The target is spindle assembly checkpoint component MAD1 from Nosema.

Target sequence: MSDNEKKLRTMLEELLKENMRLKDENNDLKAELQSMGRPNNNSSNQLDEFKRISSIFFGYRTEVTPEYIQLISMYSYDESDTFIFKRTNDSVSLLNNDFANSFSSEIQKYMENGQSIPAFLAAVTLNLFNQKTFG

Starting minibinder: GIEELEKSLQKLQGEYMELFQEADEEFADDNGGVAAKIANIGAKIFAKVLEEGKNLSEEEKLKFAEEQMKEMIEEQKKYLEEARKKKKKKS

Computed backbone of the complex, before any changes:
């Protein structure tokens, strides 16, 4: 695996870690403001804006837990159609669920041969966009 | 405003996807090498927007993202043209 590909995988993981941190911080601030009798507006808007920029830029929504990162394409037919990445200390690995199995050629070409998660995500988005537009 | 910036960003994402598709189709026999470079340029710029934009206001962050995506598209176009020239020299 090239140094550039390791940096890109690390960058994706860092991005999703930051999203989770902001989500947790927003929840903590929300609880504090509610105890003071004030609605929580600013922290929620910043987290929503971060998610909005990420989805517009990559075309995926993200949900993060301590063990997993879920990516949901904005062009998928069903929100249950998700990519699930299992987190390790220094990498992520794509879990083999039914949705991922339908993209086995893209996994082989861009993940296994190309060693590029960004290329894989782009190829899937193009495939789904074409399906949504042309049937 | 913010709504106009979001629409501009969506349009720029579409331009990126068109460039990726062109690279993937035109260089189908290179095991995705040119297309992967196009996508890796995109990931680099996104990481820059995330890191350098984190202390910006909502509108400033979107404006910075738009500027960076425009630069991303130009870098991707330049790379694609260089790849096309190399292919022509081999023919």
């Amino acid at each position: 695996m090239s140094d550039n590909e390791k940096k890109l995988r690390t960058m994706l993981e860092e991005l999703l870690k930051e999203n989770m941190r902001l989500k947790d911080e927003n929840n903590d601030l929300k609880a504090e403001l509610q105890s003071m009798g004030r609605p929580n507006n600013n922290s929620s808007n910043q987290l929503d804006e971060f998610k909005r920029i990420s989805s517009i830029f990559f075309g995926y929504r993200t949900e993060v837990t301590p063990e997993y990162i879920q990516l949901i394409s904005m062009y998928s037919y069903d929100e249950s159609d998700t990519f699930i990445f299992k987190r390790t200390n220094d990498s992520v690995s794509l879990l083999n669920n039914d949705f991922a199995n339908s993209f086995s050629s893209e996994i082989q070409k861009y993940m296994e041969n190309g060693q590029s998660i960004p290329a894989f995500l782009a190829a899937v988005t193009l495939n789904l966009f074409n399906q949504k537009t042309f049937g | 405003g913010i709504e106009e910036l979001e629409k501009s960003l969506q349009k720029l994402q579409g331009e990126y996807m068109e460039l990726f598709q062109e690279a993937d189709e035109e260089f189908a026999d290179d095991n995705g090498g040119v297309a992967a470079k196009i996508a890796n340029i995109g990931a680099k710029i996104f990481a820059k927007v995330l890191e350098e934009g984190k202390n910006l206001s909502e509108e400033e962050k979107l404006k910075f993202a738009e500027e960076q995506m425009k630069e991303m598209i130009e870098e991707q176009k330049k790379y694609l043209e260089e790849a096309r020239k190399k292919k022509k020299k081999k023919s």

All structures and binding effects here are model predictions, so experiments could show something different.

## Step 1: F20A+L62I

Binder F20, on helix 1, rests against target Y110, A119, A122 and A123, while L62, on helix 3, grazes target I53. Engineered into the starting design, F20A+L62I greatly loosens predicted binding. The variant cannot be placed reliably on the target. Losing the large ring is the likelier cause, though the edits are not tested separately.

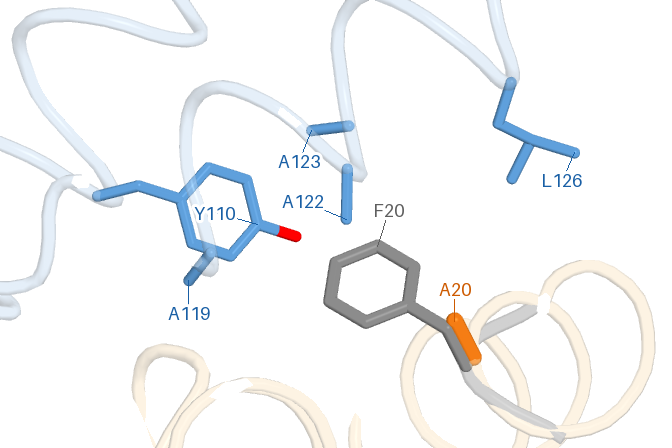
F20A overlaid on the earlier pose near target Y110, A119, A122 and A123, with the old side chain gray, the new one orange and target residues blue. In every panel, a dashed line is a polar contact in that particular model; some don't hold up in repeat predictions, and the text doesn't count them.

## Step 2: Q10R+G42Q

Q10, on helix 1, has no lasting contact, and G42, on helix 2, only brushes target F57. In the modelled complex, Q10R+G42Q binds far more favorably than the starting design and becomes the running best.

Q42 lies against target F57 and hydrogen-bonds to its backbone, while R10 just reaches target I56. Binder A35 and A65 gain contacts, although Q13 loses its hydrogen bond to the target I56 backbone. Glutamine filling the space beside F57 plausibly matters most, but R10 may contribute.

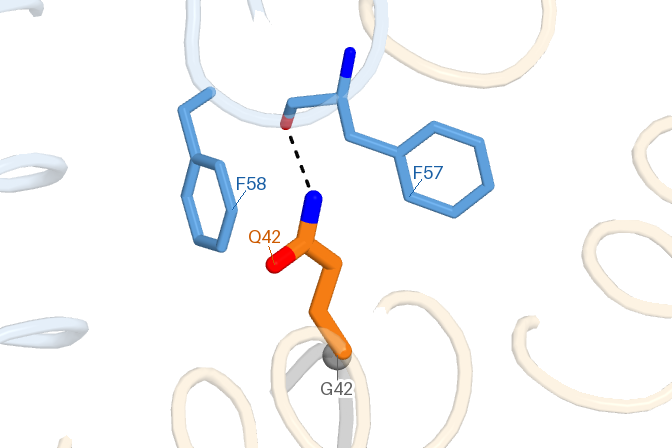
G42Q beside target F57 and F58.

## Step 3: A39G

A39, on helix 2, sits against target P118 and A119. Under A39G, predicted binding is essentially unaffected, and alanine stays. Glycine hardly reaches those residues, but new contacts elsewhere, including binder Y16 with target A122, may compensate.

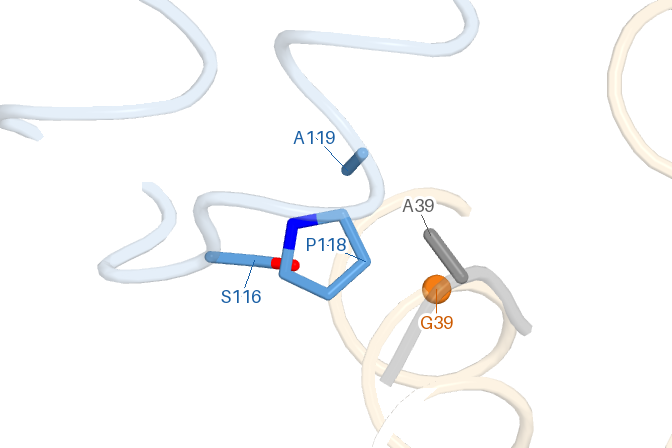
A39G near target S116, P118 and A119, with the old binder overlaid on the new pose.

## Step 4: F20M+A28D

Consider F20M+A28D, which replaces the ring facing target Y110 and its neighbors, plus a loop alanine grazing target K109. Relative to the running best, predicted affinity is sharply lowered.

Neither new residue holds a contact. The binder shifts toward target F129 and N130, and its D24 loses its bonds to target K109 and Y110. Flexible methionine may be a poor substitute for a flat ring, though A28D could share the blame.

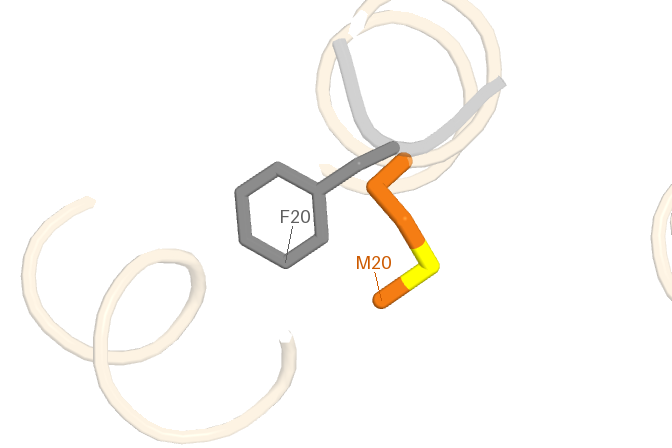
F20M, with the old binder overlaid on the new pose and no target residue near enough to draw.

## Step 5: E6M+K37H

E6, on helix 1, forms a salt bridge with target R52, and K37, on helix 2, skims target N4. Built into the running best, E6M+K37H preserves predicted binding and is not kept. M6 lies against target R52 and I56, while H37 finds no regular partner. Nonpolar packing may make up for the lost charge pair.

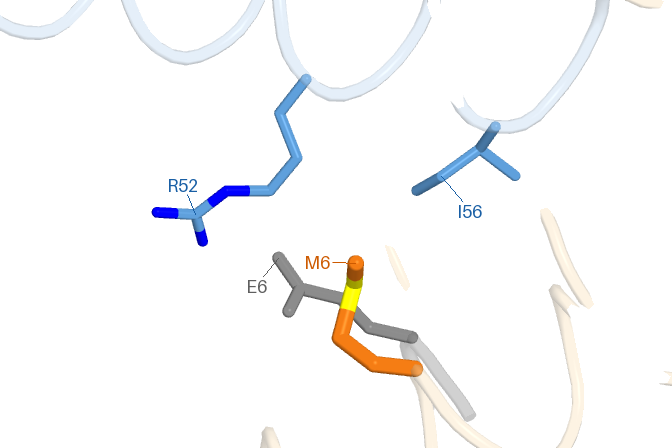
E6M beside target R52 and I56.

## Step 6: Q13F+N31D+E58P

Q13, on helix 1, contacts target F57, and loop residue N31 brushes target K109 and N113. E58, on helix 3, pairs with target R52 but sits near the like-charged target E49. In simulations, Q13F+N31D+E58P is predicted to bind more favorably than the running best, and all three edits carry forward.

F13 spreads across target F57, F58, G59, Y75 and T125. D31 meets target N113, and P58 still touches target E49. Burying the new ring is an attractive explanation, but removing the repulsion could also help.

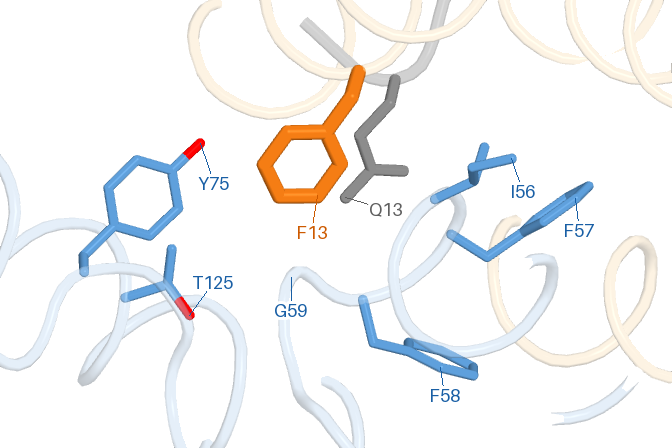
Q13F among target F57, F58, G59, Y75 and T125.

## Step 7: I45E+F46Y

On helix 2, I45 leans on target F57, and F46 nestles among target L15, I53, S54, F57 and F58. Under I45E+F46Y, computed binding is worse. E45 scarcely reaches target F57, while Y46 gains a hydrogen bond to target S54 and loses target L15. Polar groups must shed water to enter this greasy patch, which probably costs more than the new bond repays.

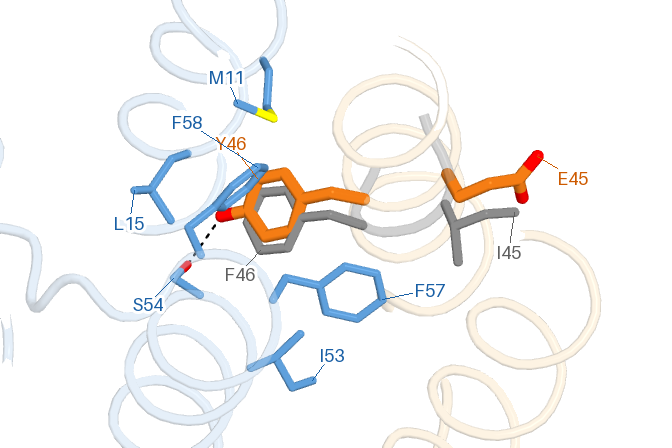
F46Y and I45E near target L15, I53, S54, F57 and F58.

## Step 8: M17L+L62E

Consider M17L+L62E, where M17, on helix 1, covers target A122, T125 and L126, and L62 rests on target R52. Predicted affinity is neither clearly raised nor lowered, so the running best stands. L17 gives up target L126, while E62 forms a salt bridge with target R52 and contacts target I56. The effects may cancel, or both may be small.

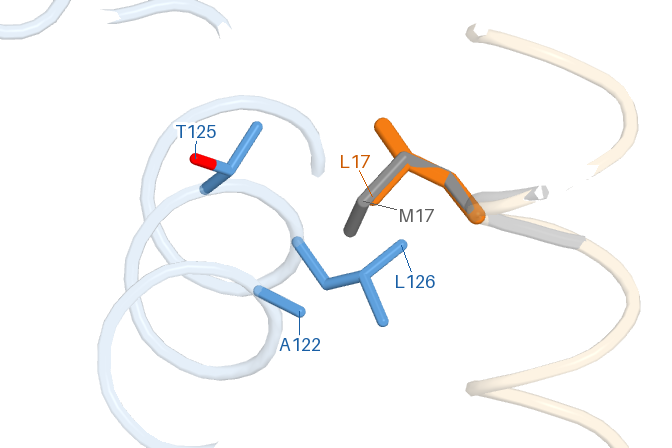
M17L near target A122, T125 and L126, with the old binder overlaid on the new pose.

## Step 9: Q42E+L50T

Q42 hydrogen-bonds to the target F57 backbone, and L50, further along helix 2, contacts target F50 and I53. Introduced into the running best, Q42E+L50T loosens predicted binding. E42 keeps its packing but loses the bond, as expected if it needs the amide's hydrogen donor. The shorter T50 only grazes target E18 and F50. Either loss could explain the decline.

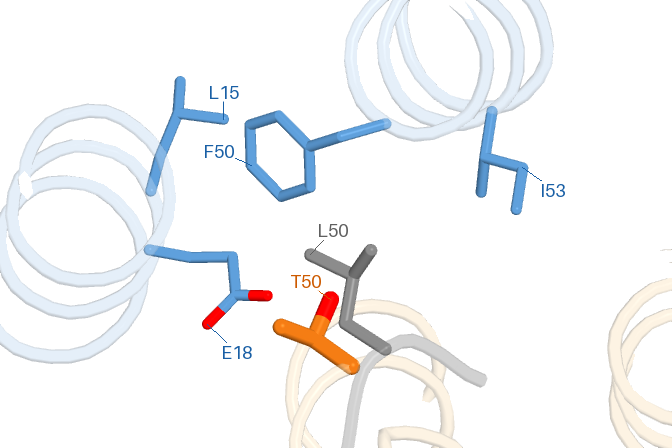
L50T near target L15, E18, F50 and I53.

## Step 10: G32P+A35Y+S57A

Loop residue G32 skims target K109 and Y110, A35 on helix 2 contacts target Y110, and loop residue S57 has no stable partner. In the modelled complex, G32P+A35Y+S57A binds less favorably than the running best.

Y35 touches target Y110 and A119 and hydrogen-bonds to the target K109 backbone, while P32 and A57 hold no contacts. That leaves the decline unexplained, although proline might strain the loop.

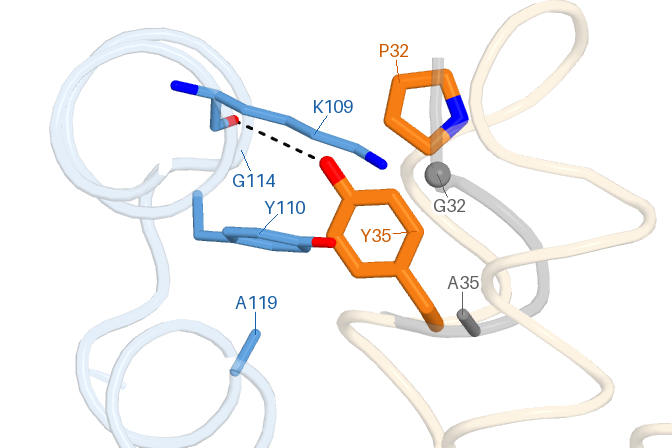
A35Y and G32P near target K109, Y110, G114 and A119.

## Step 11: L9I+M17F+Q21R

Along helix 1, L9 contacts target I56, M17 spans target A122, T125 and L126, and Q21 meets target L126. Under L9I+M17F+Q21R, predicted binding is much worse. Binder I9 and R21 keep those partners, but F17 retains only target T125. A rigid ring may fit poorly where methionine can bend, although no edit is isolated.

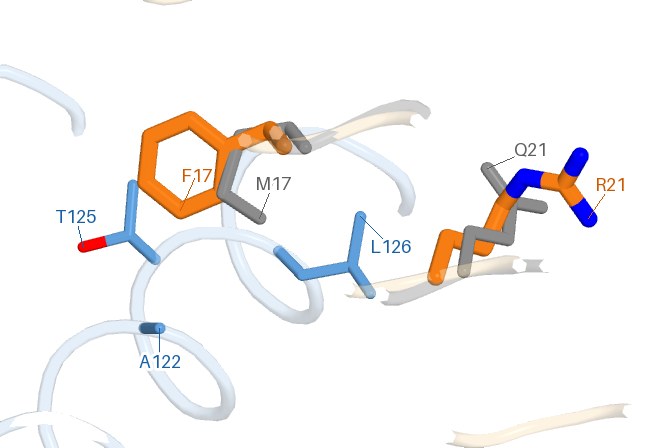
M17F and Q21R beside target A122, T125 and L126.

## Step 12: K61L

Consider K61L, at a helix 3 lysine lying against target I53. Relative to the running best, predicted affinity is raised, and the edit is kept. L61 contacts both E49 and I53 of the target. Leucine probably covers this surface better, with no charged tip to keep hydrated.

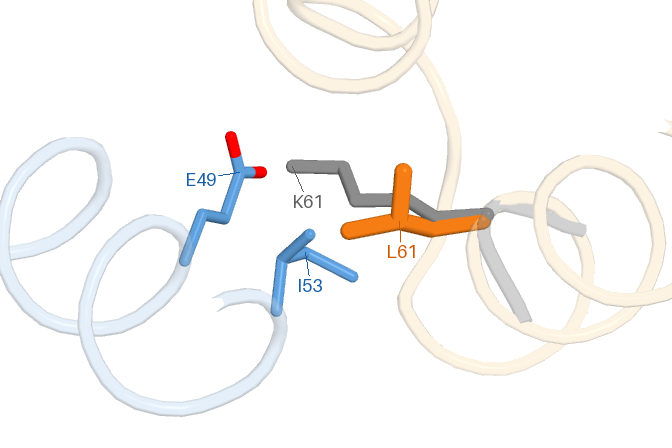
K61L near target E49 and I53, with the old binder overlaid on the new pose.

## Step 13: A39G

A39 still sits against target P118 and A119, now in a binder carrying the edits from steps 6 and 12. Engineered into this running best, A39G loosens predicted binding.

Glycine again makes only glancing contact, and this time binder A43 also loses target F58. The missing methyl and a more flexible helix may both cost something, but step 3 suggests the cost depends on the surrounding design.

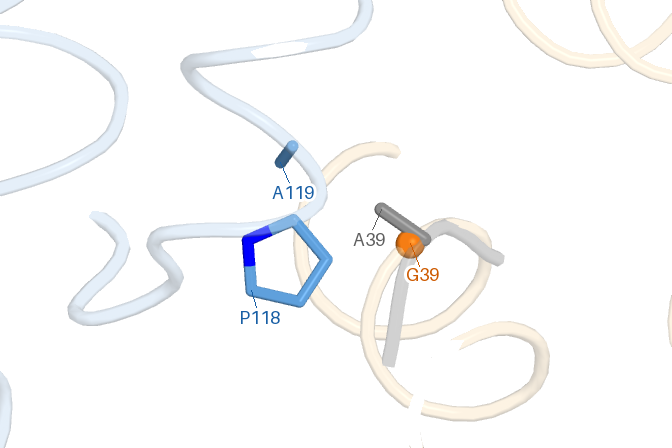
A39G near target P118 and A119, with the old binder overlaid on the new pose.

## Step 14: A39L+I41K+P58G

A39 faces target P118 and A119, nearby binder I41 has no persistent contact, and P58 brushes target R52. In simulations, A39L+I41K+P58G is predicted to bind far less favorably than the running best. No dependable bound arrangement emerges. Leucine may be too bulky for the alanine's niche, or the other edits may destabilize the binder's helices.

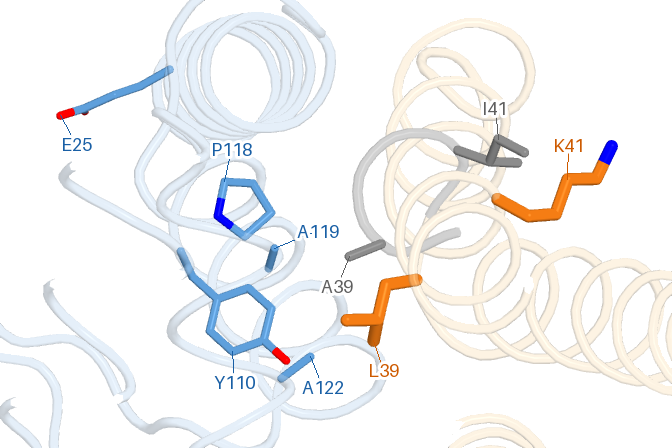
A39L and I41K near target E25, Y110, P118, A119 and A122.

## Step 15: D24V+K54L+N55G

D24, on helix 1, forms a salt bridge with target K109 and a hydrogen bond with target Y110. In a binder loop, K54 grazes target E49 and N55 has no regular partner. Under D24V+K54L+N55G, computed binding is worse.

V24 can make neither bond, binder F20 and A35 lose target Y110, and neither new loop residue holds a contact. The missing carboxylate is a plausible cause, though the loop edits may add to it.

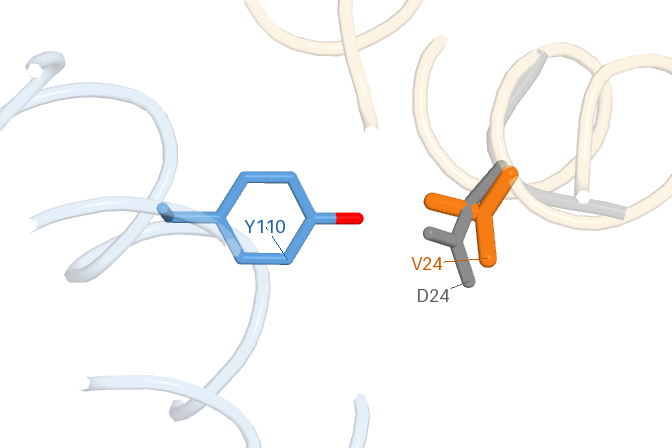
D24V near target Y110, with the old binder overlaid on the new pose.

## Step 16: A39G+K54L

Consider A39G+K54L, replacing the alanine against target P118 and A119 and the lysine near target E49. Compared with the running best, predicted affinity is greatly lowered.

G39 only skims its partners, and L54 meets target E18. Binder A43 loses target F58, and binder F46 loses target F50. The drop exceeds that of step 13, suggesting that K54L adds a penalty alongside glycine.

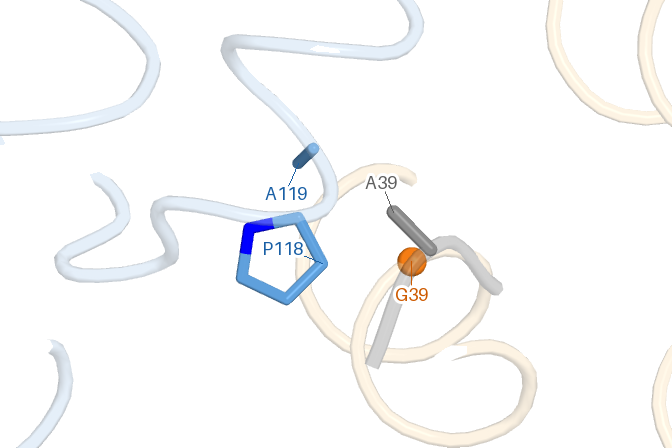
A39G beside target P118 and A119, with the old binder superimposed on the new pose.

## What this target wants

The overall best carries Q10R+Q13F+N31D+G42Q+E58P+K61L and is predicted to bind far better than the starting design.

Final sequence: GIEELEKSLRKLFGEYMELFQEADEEFADDDGGVAAKIANIQAKIFAKVLEEGKNLSPEELLKFAEEQMKEMIEEQKKYLEEARKKKKKKS

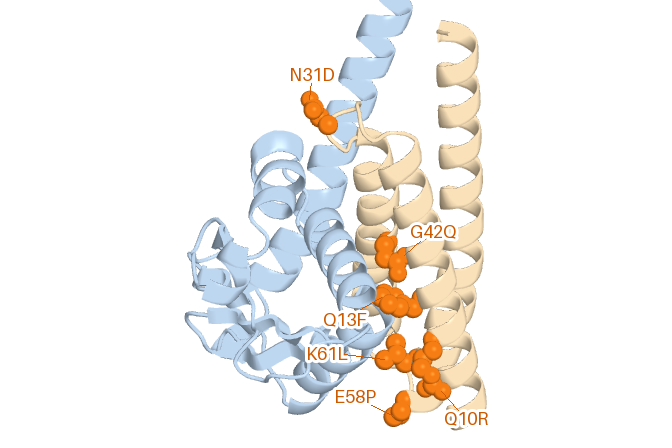
The final complex, with the target pale blue, the binder pale orange and side chains that differ from the start as orange spheres.

The predictions favor nonpolar cover over target F50, I53, F57 and F58, supplied by binder F13, I45, F46, L50 and L61, with Q42 adding a hydrogen bond to the target backbone. Of the retained edits, only K61L is tested alone, so the other assignments are inferences.

Around target Y110 and P118 to L126, they favor an aromatic ring at binder position 20, methionine or perhaps leucine at 17, alanine at 39, and aspartate at 24 to engage target K109 and Y110. Binder positions 6 and 62 appear to accept either charged or nonpolar side chains.

The predictions argue against removing the binder's F20 ring, making positions 45, 46 and 50 more polar, putting an acid at 42, or adding bulk at 17 or 39, although all of these come from combined edits. Glycine at 39 is neutral at best.